User: The target is DNA-directed RNA polymerase subunit omega.

Target sequence: MARITVEDCLNQIPNRFKLTLAATYRARELVQGHAPRLDSKDKPTVTALREIASGLTGLEMLRKVPT

Starting binder: SKKEEAKEEVEFILHHGNMLLNHPGEESPELVEILAEMSEAFGLTEAAAFLREVVADMKKNGGISKSMKKKIRKYLKKFEKIDKKLNQ

Here is the predicted structure of the unmutated complex.
Amino acid sequence: MARITVEDCLNQIPNRFKLTLAATYRARELVQGHAPRLDSKDKPTVTALREIASGLTGLEMLRKVPT
Amino acid sequence: SKKEEAKEEVEFILHHGNMLLNHPGEESPELVEILAEMSEAFGLTEAAAFLREVVADMKKNGGISKSMKKKIRKYLKKFEKIDKKLNQ
């Protein structure tokens, strides 16, 4: 996984715990067949990170599970 | 801050450790593997190592073995002590 992508994700969500959870939940959606939010030929985990790095997916992933 | 980051990693470990102990049929090896990959990518290396051990056990045994459940409980006790110190 490229270090540039990780840095871009941290710029969007500057909390590693929340970032990890958001990325995981989004990757699961992509594995389940949900449409990607960008044009991607990458596997679901990389696609999720690219979405977050681009600002297309974020902390709203955590709100889908009520606190 | 470093204290806030430590609290968040401890909370992460406690949350997922308890989920694995109490709801073992609700987590797939695929989901836990994704979580481990993401944890490592974002520098949560102890959490990633923990999750990878669990994934290996799930794949070998068709679920979380009794010996792995014991290991998870030991990790939880360790991190519960750390959590209490961070919240003093």

Expert: Every structure and binding effect here is a model's prediction, with no experiment behind it.

User: Characterise the effect of the binder edits Phe12→Met/Leu31→Phe/Ala41→Leu. Phe12, in helix 1, contacts target Phe17, Thr20 and Leu21. In helix 2, Leu31 meets target Arg28 and Ala41 grazes target Val6.

Expert: Favourable: predicted binding improves, and this design becomes the baseline. Met12 keeps only target Phe17, Phe31 spans target Thr24, Tyr25 and Arg28, and Leu41 brushes target Val6 and Leu49. Broader coverage by helix 2 may help, but no single edit can take the credit.

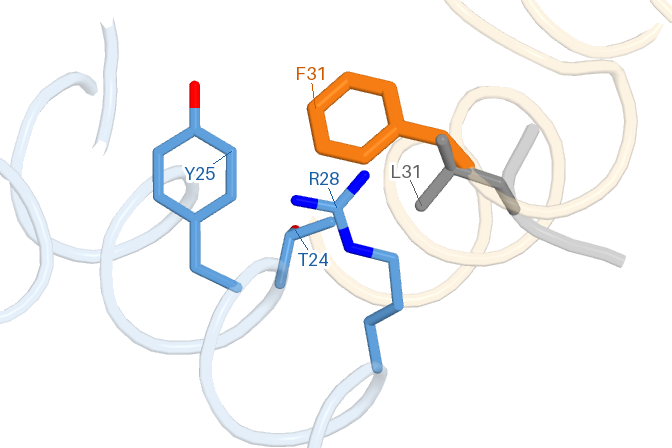
Leu31→Phe, with the old side chain gray, the new one orange, and target Thr24, Tyr25 and Arg28 blue. The close-ups each come from a single predicted structure, whose polar contacts are dashed; the text counts only contacts that most of the models share.

User: Before I order Ile34→Leu/Phe42→Tyr, does it hurt binding? In helix 2, Ile34 touches target Thr24 and Arg28, while Phe42 nestles among target Val6, Cys9, Leu19, Thr20, Ala23 and Leu49.

Expert: Yes, predicted binding suffers badly. The binder cannot be placed reliably, so its new contacts are unknown. Tyrosine's hydroxyl may be unwelcome in that largely nonpolar pocket, though Leu34 could contribute.

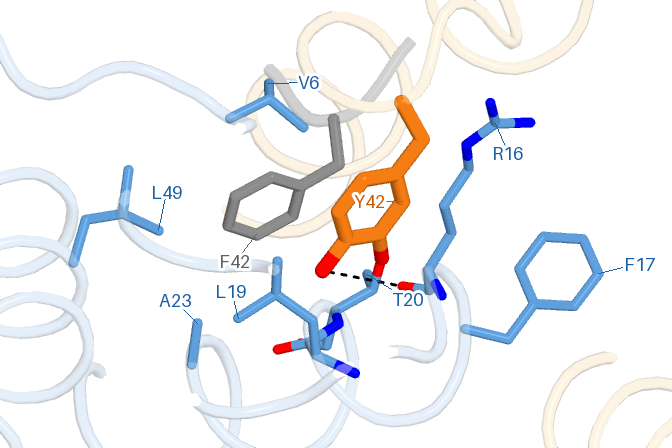
Phe42→Tyr near target Val6, Leu19, Thr20 and Leu49.

User: Assume His15→Trp/His16→Phe/Phe42→Gln is introduced. In helix 1, His15 rests on target Phe17 and His16 skims target Phe17 and Leu21; Phe42 fills its pocket. Is binding predicted to drop?

Expert: Yes, it is predicted to drop. Trp15 covers target Phe17 and Leu21, and Phe16 reaches target Thr20. Gln42 hydrogen-bonds to that threonine but gives up the rest of the pocket, a plausible source of the loss.

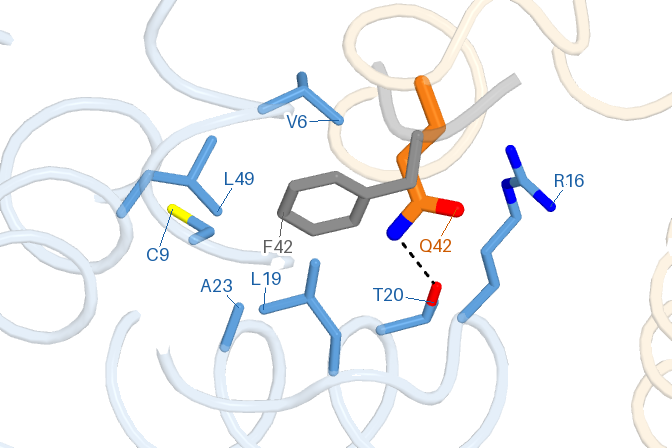
Phe42→Gln with target Val6, Cys9, Leu19, Thr20 and Leu49.

User: True or false: Met38→Leu/Phe42→Asp would cost some binding. Met38, a turn from Phe42 and its pocket, contacts target Ala23, Thr24, Thr45 and Leu49.

Expert: True, predicted binding falls. The binder shifts, Leu38 retains only target Leu49, and Asp42 just grazes target Val6 and Arg16. A short, charged side chain probably substitutes poorly for a ring in these greasy surroundings.

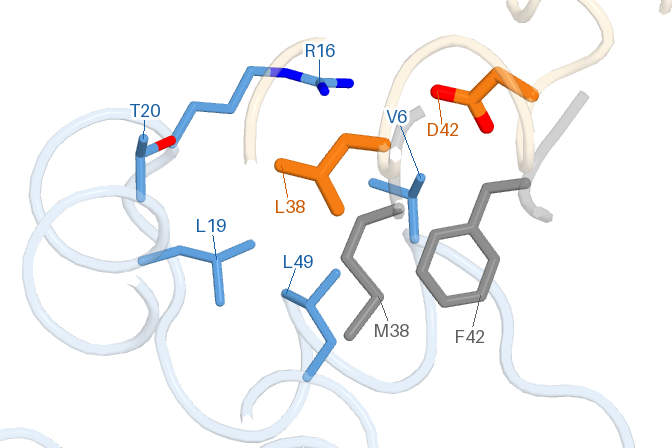
Met38→Leu/Phe42→Asp near target Val6, Arg16 and Leu49, with the old binder overlaid on the new pose.

User: Is Met12→Tyr/Glu37→Ser/Met38→Trp stronger or weaker than the baseline? Met12 touches target Phe17, Glu37 salt-bridges target Lys43 and hydrogen-bonds to target Thr45, and Met38 covers the patch around target Ala23.

Expert: Much weaker, by prediction. Tyr12 reaches target Phe17, Thr20 and Leu21, and Trp38 keeps methionine's partners, but Ser37 makes no lasting contact. Binder Ile34 also loses target Thr24 and Arg28. The missing polar links and tryptophan's bulk may both matter.

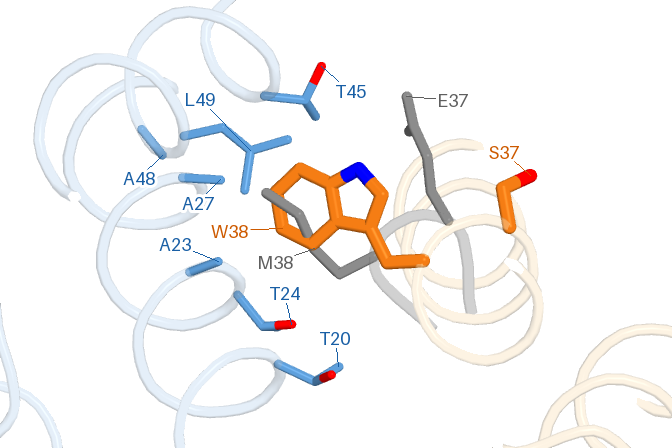
Glu37→Ser/Met38→Trp beside target Ala23, Thr24, Thr45 and Leu49.

User: Characterise Leu44→His. This binder loop leucine leans against target Arg16.

Expert: Unfavourable: modelled binding suffers. His44 has no stable partner, binder Glu8 loses its packing against target Asn15, and binder Met38 loses target Thr24. Leucine probably suits the arginine's hydrocarbon stem better than the more polar histidine does.

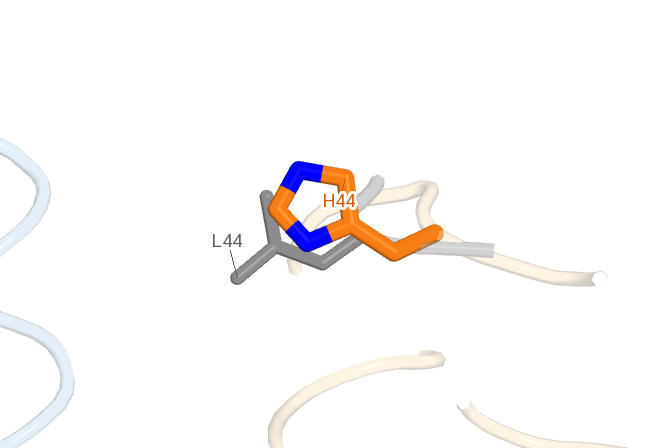
Leu44→His, with the old binder overlaid on the new pose and no target residue near enough to draw.

User: Before Phe31→Tyr/Phe42→Tyr goes on the order sheet, does it hurt? Phe31 lies against target Thr24, Tyr25 and Arg28, and Phe42 occupies the pocket by target Val6.

Expert: Yes, binding is expected to suffer greatly. No trustworthy bound arrangement emerges. Both designs carrying Tyr42 behave this way, which casts suspicion on that hydroxyl, although neither isolates it.

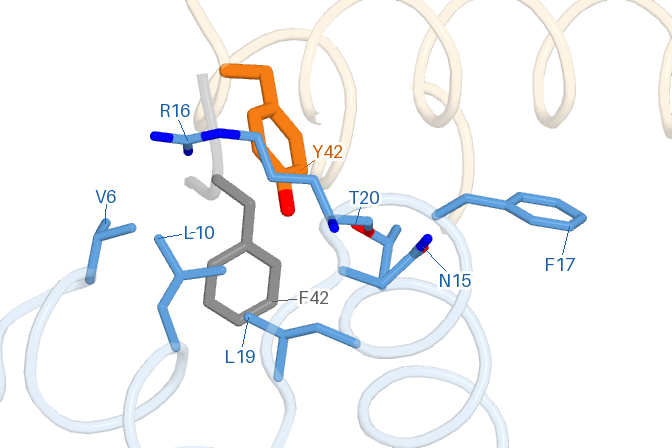
Phe42→Tyr laid onto the earlier pose, near target Val6, Arg16, Leu19 and Thr20.

User: Suppose Glu5→Asp/Phe31→Leu is introduced. Glu5, in helix 1, lies against target Arg16 and salt-bridges it; Phe31 covers target Thr24, Tyr25 and Arg28. Does predicted binding drop?

Expert: No, it is predicted to rise, and both edits enter the baseline. Asp5 only brushes target Arg16, and the restored Leu31 keeps target Thr24 and Arg28. These sparser contacts don't explain the gain, but the ring at 31 appears dispensable.

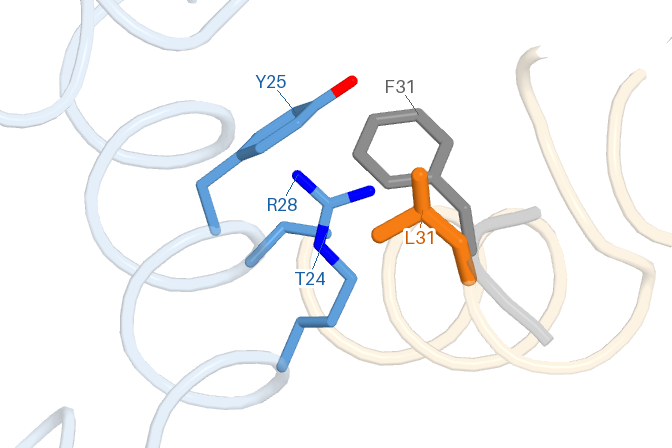
Phe31→Leu against target Thr24, Tyr25 and Arg28.

User: True or false: Glu11→Met/Met19→Trp would cost binding. In helix 1, Glu11 touches target Phe17, while Met19 has no regular partner.

Expert: True, and the predicted loss is large. Met11 leaves target Phe17, and Trp19 scarcely reaches target Pro66. Losing the phenylalanine contact may matter, but the contacts hardly account for so steep a fall.

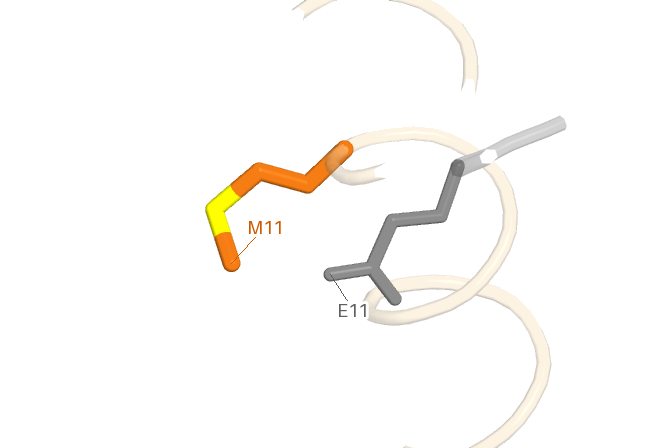
Glu11→Met, with the old binder overlaid on the new pose and no target residue within drawing range.

User: Is Leu31→Tyr/Ile34→Glu a stronger or weaker binder than the baseline? Both old residues touch target Thr24, and Leu31 also meets target Arg28.

Expert: Weaker, as modelled. Tyr31 keeps leucine's partners, while Glu34 only skims target Ala27 and Thr45. Binder Glu37 loses its bridge to target Lys43, and binder Met38 loses target Leu49. A charge at 34 may unsettle this face of helix 2.

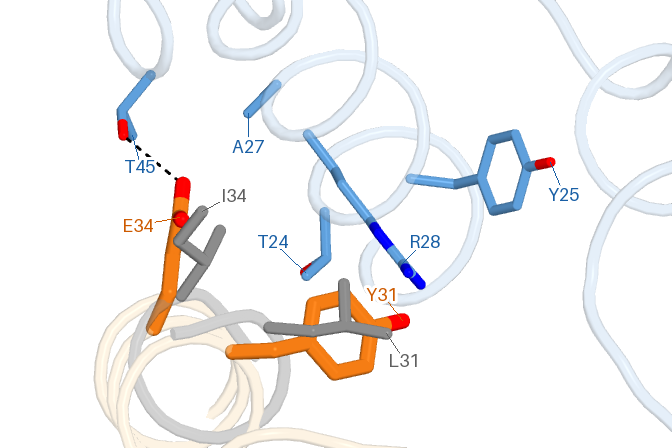
Leu31→Tyr/Ile34→Glu with target Thr24, Ala27, Arg28 and Thr45.

User: What is the effect of Leu35→Asp? Leu35, in helix 2, rests against target Thr24.

Expert: Favourable: computed binding improves, making this the baseline. Asp35 keeps target Thr24 and adds a salt bridge to target Arg28, the likely reason for the gain. Helix 1 also trades some contacts, gaining hydrogen bonds from binder Glu8 to target Thr20 and from binder His15 to target Tyr25.

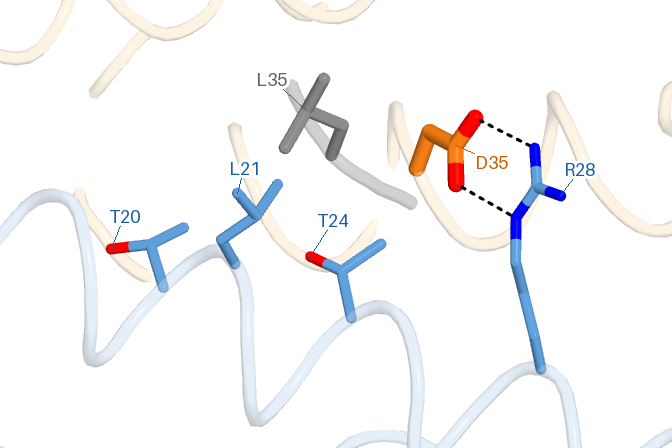
Leu35→Asp among target Thr20, Leu21, Thr24 and Arg28.

User: Before I order Glu11→Asp/Ile34→Phe, would it hurt? Glu11 contacts target Phe17, and Ile34 now sits among target Ala27, Arg28, Val31 and Thr45.

Expert: Yes, predicted binding suffers severely. Asp11 merely grazes target Leu21, and Phe34 meets target Ala23, Ala27, Thr45 and Leu49. The binder moves, and its Glu8 loses links to target Arg16 and Thr20. The larger ring may push the helices out of register, though the shorter Asp11 could share the blame.

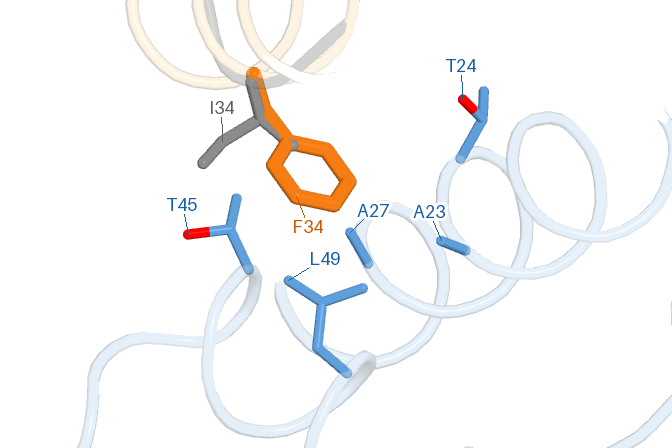
Ile34→Phe near target Ala23, Ala27, Thr45 and Leu49, with the old binder overlaid on the new pose.

User: Assume Glu11→Tyr alone, replacing that neighbour of target Phe17. Is binding predicted to drop?

Expert: No, it is predicted to stay level, so the baseline stands. Tyr11 contacts target Phe17 and Leu21, but binder Met12 loses target Phe17 and binder Asp35 loses target Thr24. The changes plausibly cancel.

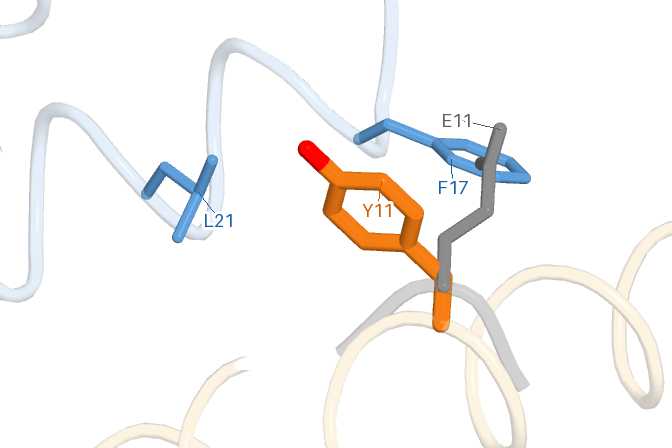
Glu11→Tyr beside target Phe17 and Leu21.

User: True or false: Glu11→Met/Asp35→Phe/Leu41→Arg would sacrifice binding. Glu11 touches target Phe17, Asp35 engages target Thr24 and Arg28, and Leu41 brushes target Thr45 and Leu49.

Expert: True, predicted binding falls sharply. Met11 disengages, and Phe35 lies on target Thr20, Leu21 and Thr24 without the salt bridge. Arg41 meets target Leu49 but brings positive charge near target Lys43. Lost attraction and added repulsion probably both contribute.

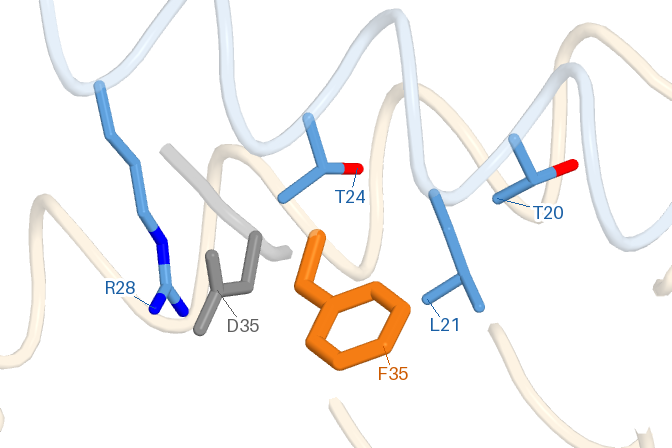
Asp35→Phe with target Thr20, Leu21, Thr24 and Arg28.

User: Is Met19→Trp/Ile34→Trp stronger or weaker than the baseline? Met19 now touches target Pro66, and Ile34 contacts target Ala27, Arg28, Val31 and Thr45.

Expert: Far weaker, in the prediction. Trp19 adds target Thr67, but Trp34 loses target Val31 and Thr45, and binder His15 parts from target Tyr25. Tryptophan may be too bulky at 34, although Trp19 also appears in an earlier large loss.

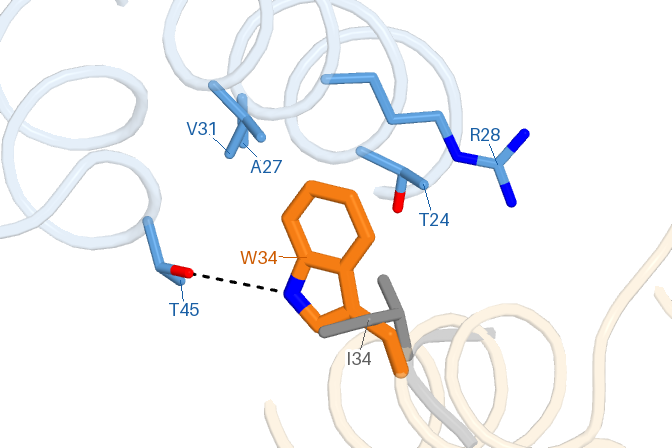
Ile34→Trp near target Ala27, Arg28, Val31 and Thr45, with the old binder overlaid on the new pose.

User: Characterise Glu11→Phe, again at the contact with target Phe17.

Expert: Neutral: predicted binding is essentially unaltered, and Glu11 stays. Like tyrosine, Phe11 covers target Phe17 and Leu21 while binder Met12 loses target Phe17. A ring here seems to take over its neighbour's contact for little net benefit.

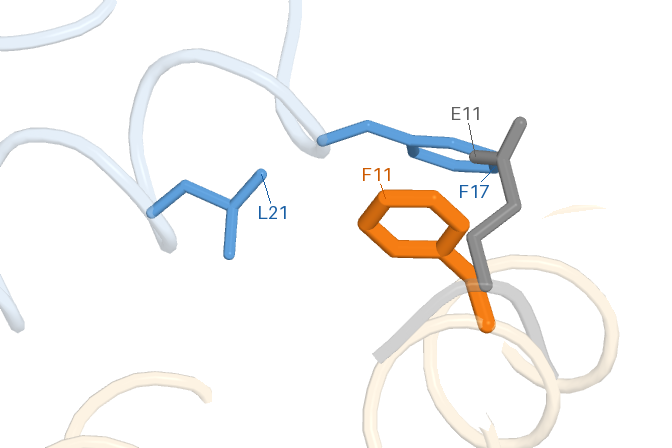
Glu11→Phe beside target Phe17 and Leu21.

User: Before I add His23→Phe/Glu30→Gln to the order, does it hurt? Loop residue His23 touches target Pro66 and hydrogen-bonds to the backbone of target Thr67. Glu30, in helix 2, meets target Val31.

Expert: No, it is predicted to be about neutral, and the baseline is kept. Phe23 rests on target Pro66 and Thr67, perhaps offsetting the lost hydrogen bond. Gln30 still meets target Val31, a contact unlikely to need a charge.

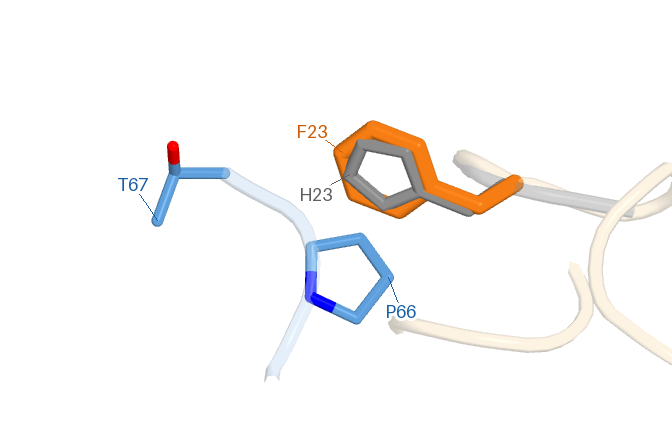
His23→Phe against target Pro66 and Thr67.

User: Assume Glu27→Gln/Phe42→Met/Ser67→Lys is introduced. Loop residue Glu27 salt-bridges target Arg28, Phe42 contacts target Val6, Leu19, Thr20 and Leu49, and binder Ser67, in helix 4, has no lasting target partner. Does predicted binding drop?

Expert: No, it is expected to hold level, leaving the baseline unchanged. Gln27 hydrogen-bonds to target Arg28, and Lys67 remains unengaged. Met42 keeps those pocket contacts except target Leu49, along with the backbone hydrogen bond to target Arg16. Being flexible and nonpolar, methionine can probably stand in for the ring.

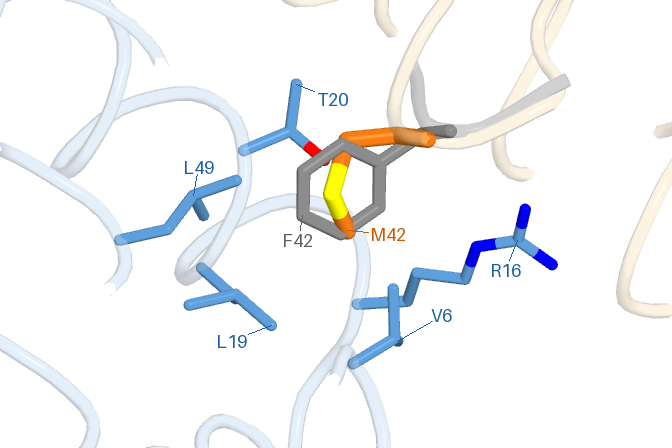
Phe42→Met with target Val6, Arg16, Leu19, Thr20 and Leu49.

User: Which design comes out best overall?

Expert: The one carrying Glu5→Asp/Phe12→Met/Leu35→Asp/Ala41→Leu, which is predicted to bind far better than the start, with a confidently modelled interface.

Its sequence: SKKEDAKEEVEMILHHGNMLLNHPGEESPELVEIDAEMSELFGLTEAAAFLREVVADMKKNGGISKSMKKKIRKYLKKFEKIDKKLNQ

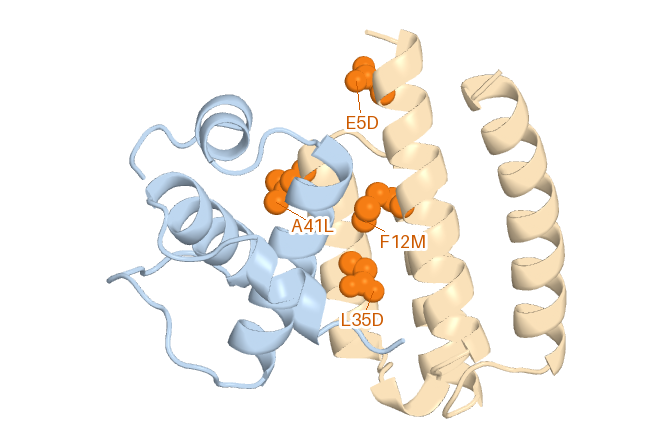
The whole final complex, with the target pale blue, the binder pale orange and side chains that differ from the start as orange spheres.

User: What does this target want from a binder?

Expert: The predictions favour a nonpolar ridge on binder helix 2: Ile34 against target Ala27 and Val31, Met38 over target Ala23 and Leu49, and phenylalanine or methionine at 42 by target Val6 and Leu19. Around it, they favour acids facing the target's positive charges: binder Asp35 and Glu27 at target Arg28, binder Glu37 at target Lys43, and binder Glu8 at target Arg16. Asp35 has the clearest support, since it helps as a lone edit, whereas glutamine seems acceptable at 27.

Binder Glu11, Met12 and His15 cover the patch around target Phe17. Aromatic rings are tolerated at binder positions 11 and 23 without predicted gain, and leucine is preferred to histidine at 44.

The predictions argue against tyrosine, glutamine or aspartate at 42, replacing Ile34 or Met38, and removing the acids at 35 or 37. They also disfavour methionine or aspartate at 11, tryptophan at 19 and arginine at 41. These warnings all come from combined edits, so each one's individual cost remains an inference.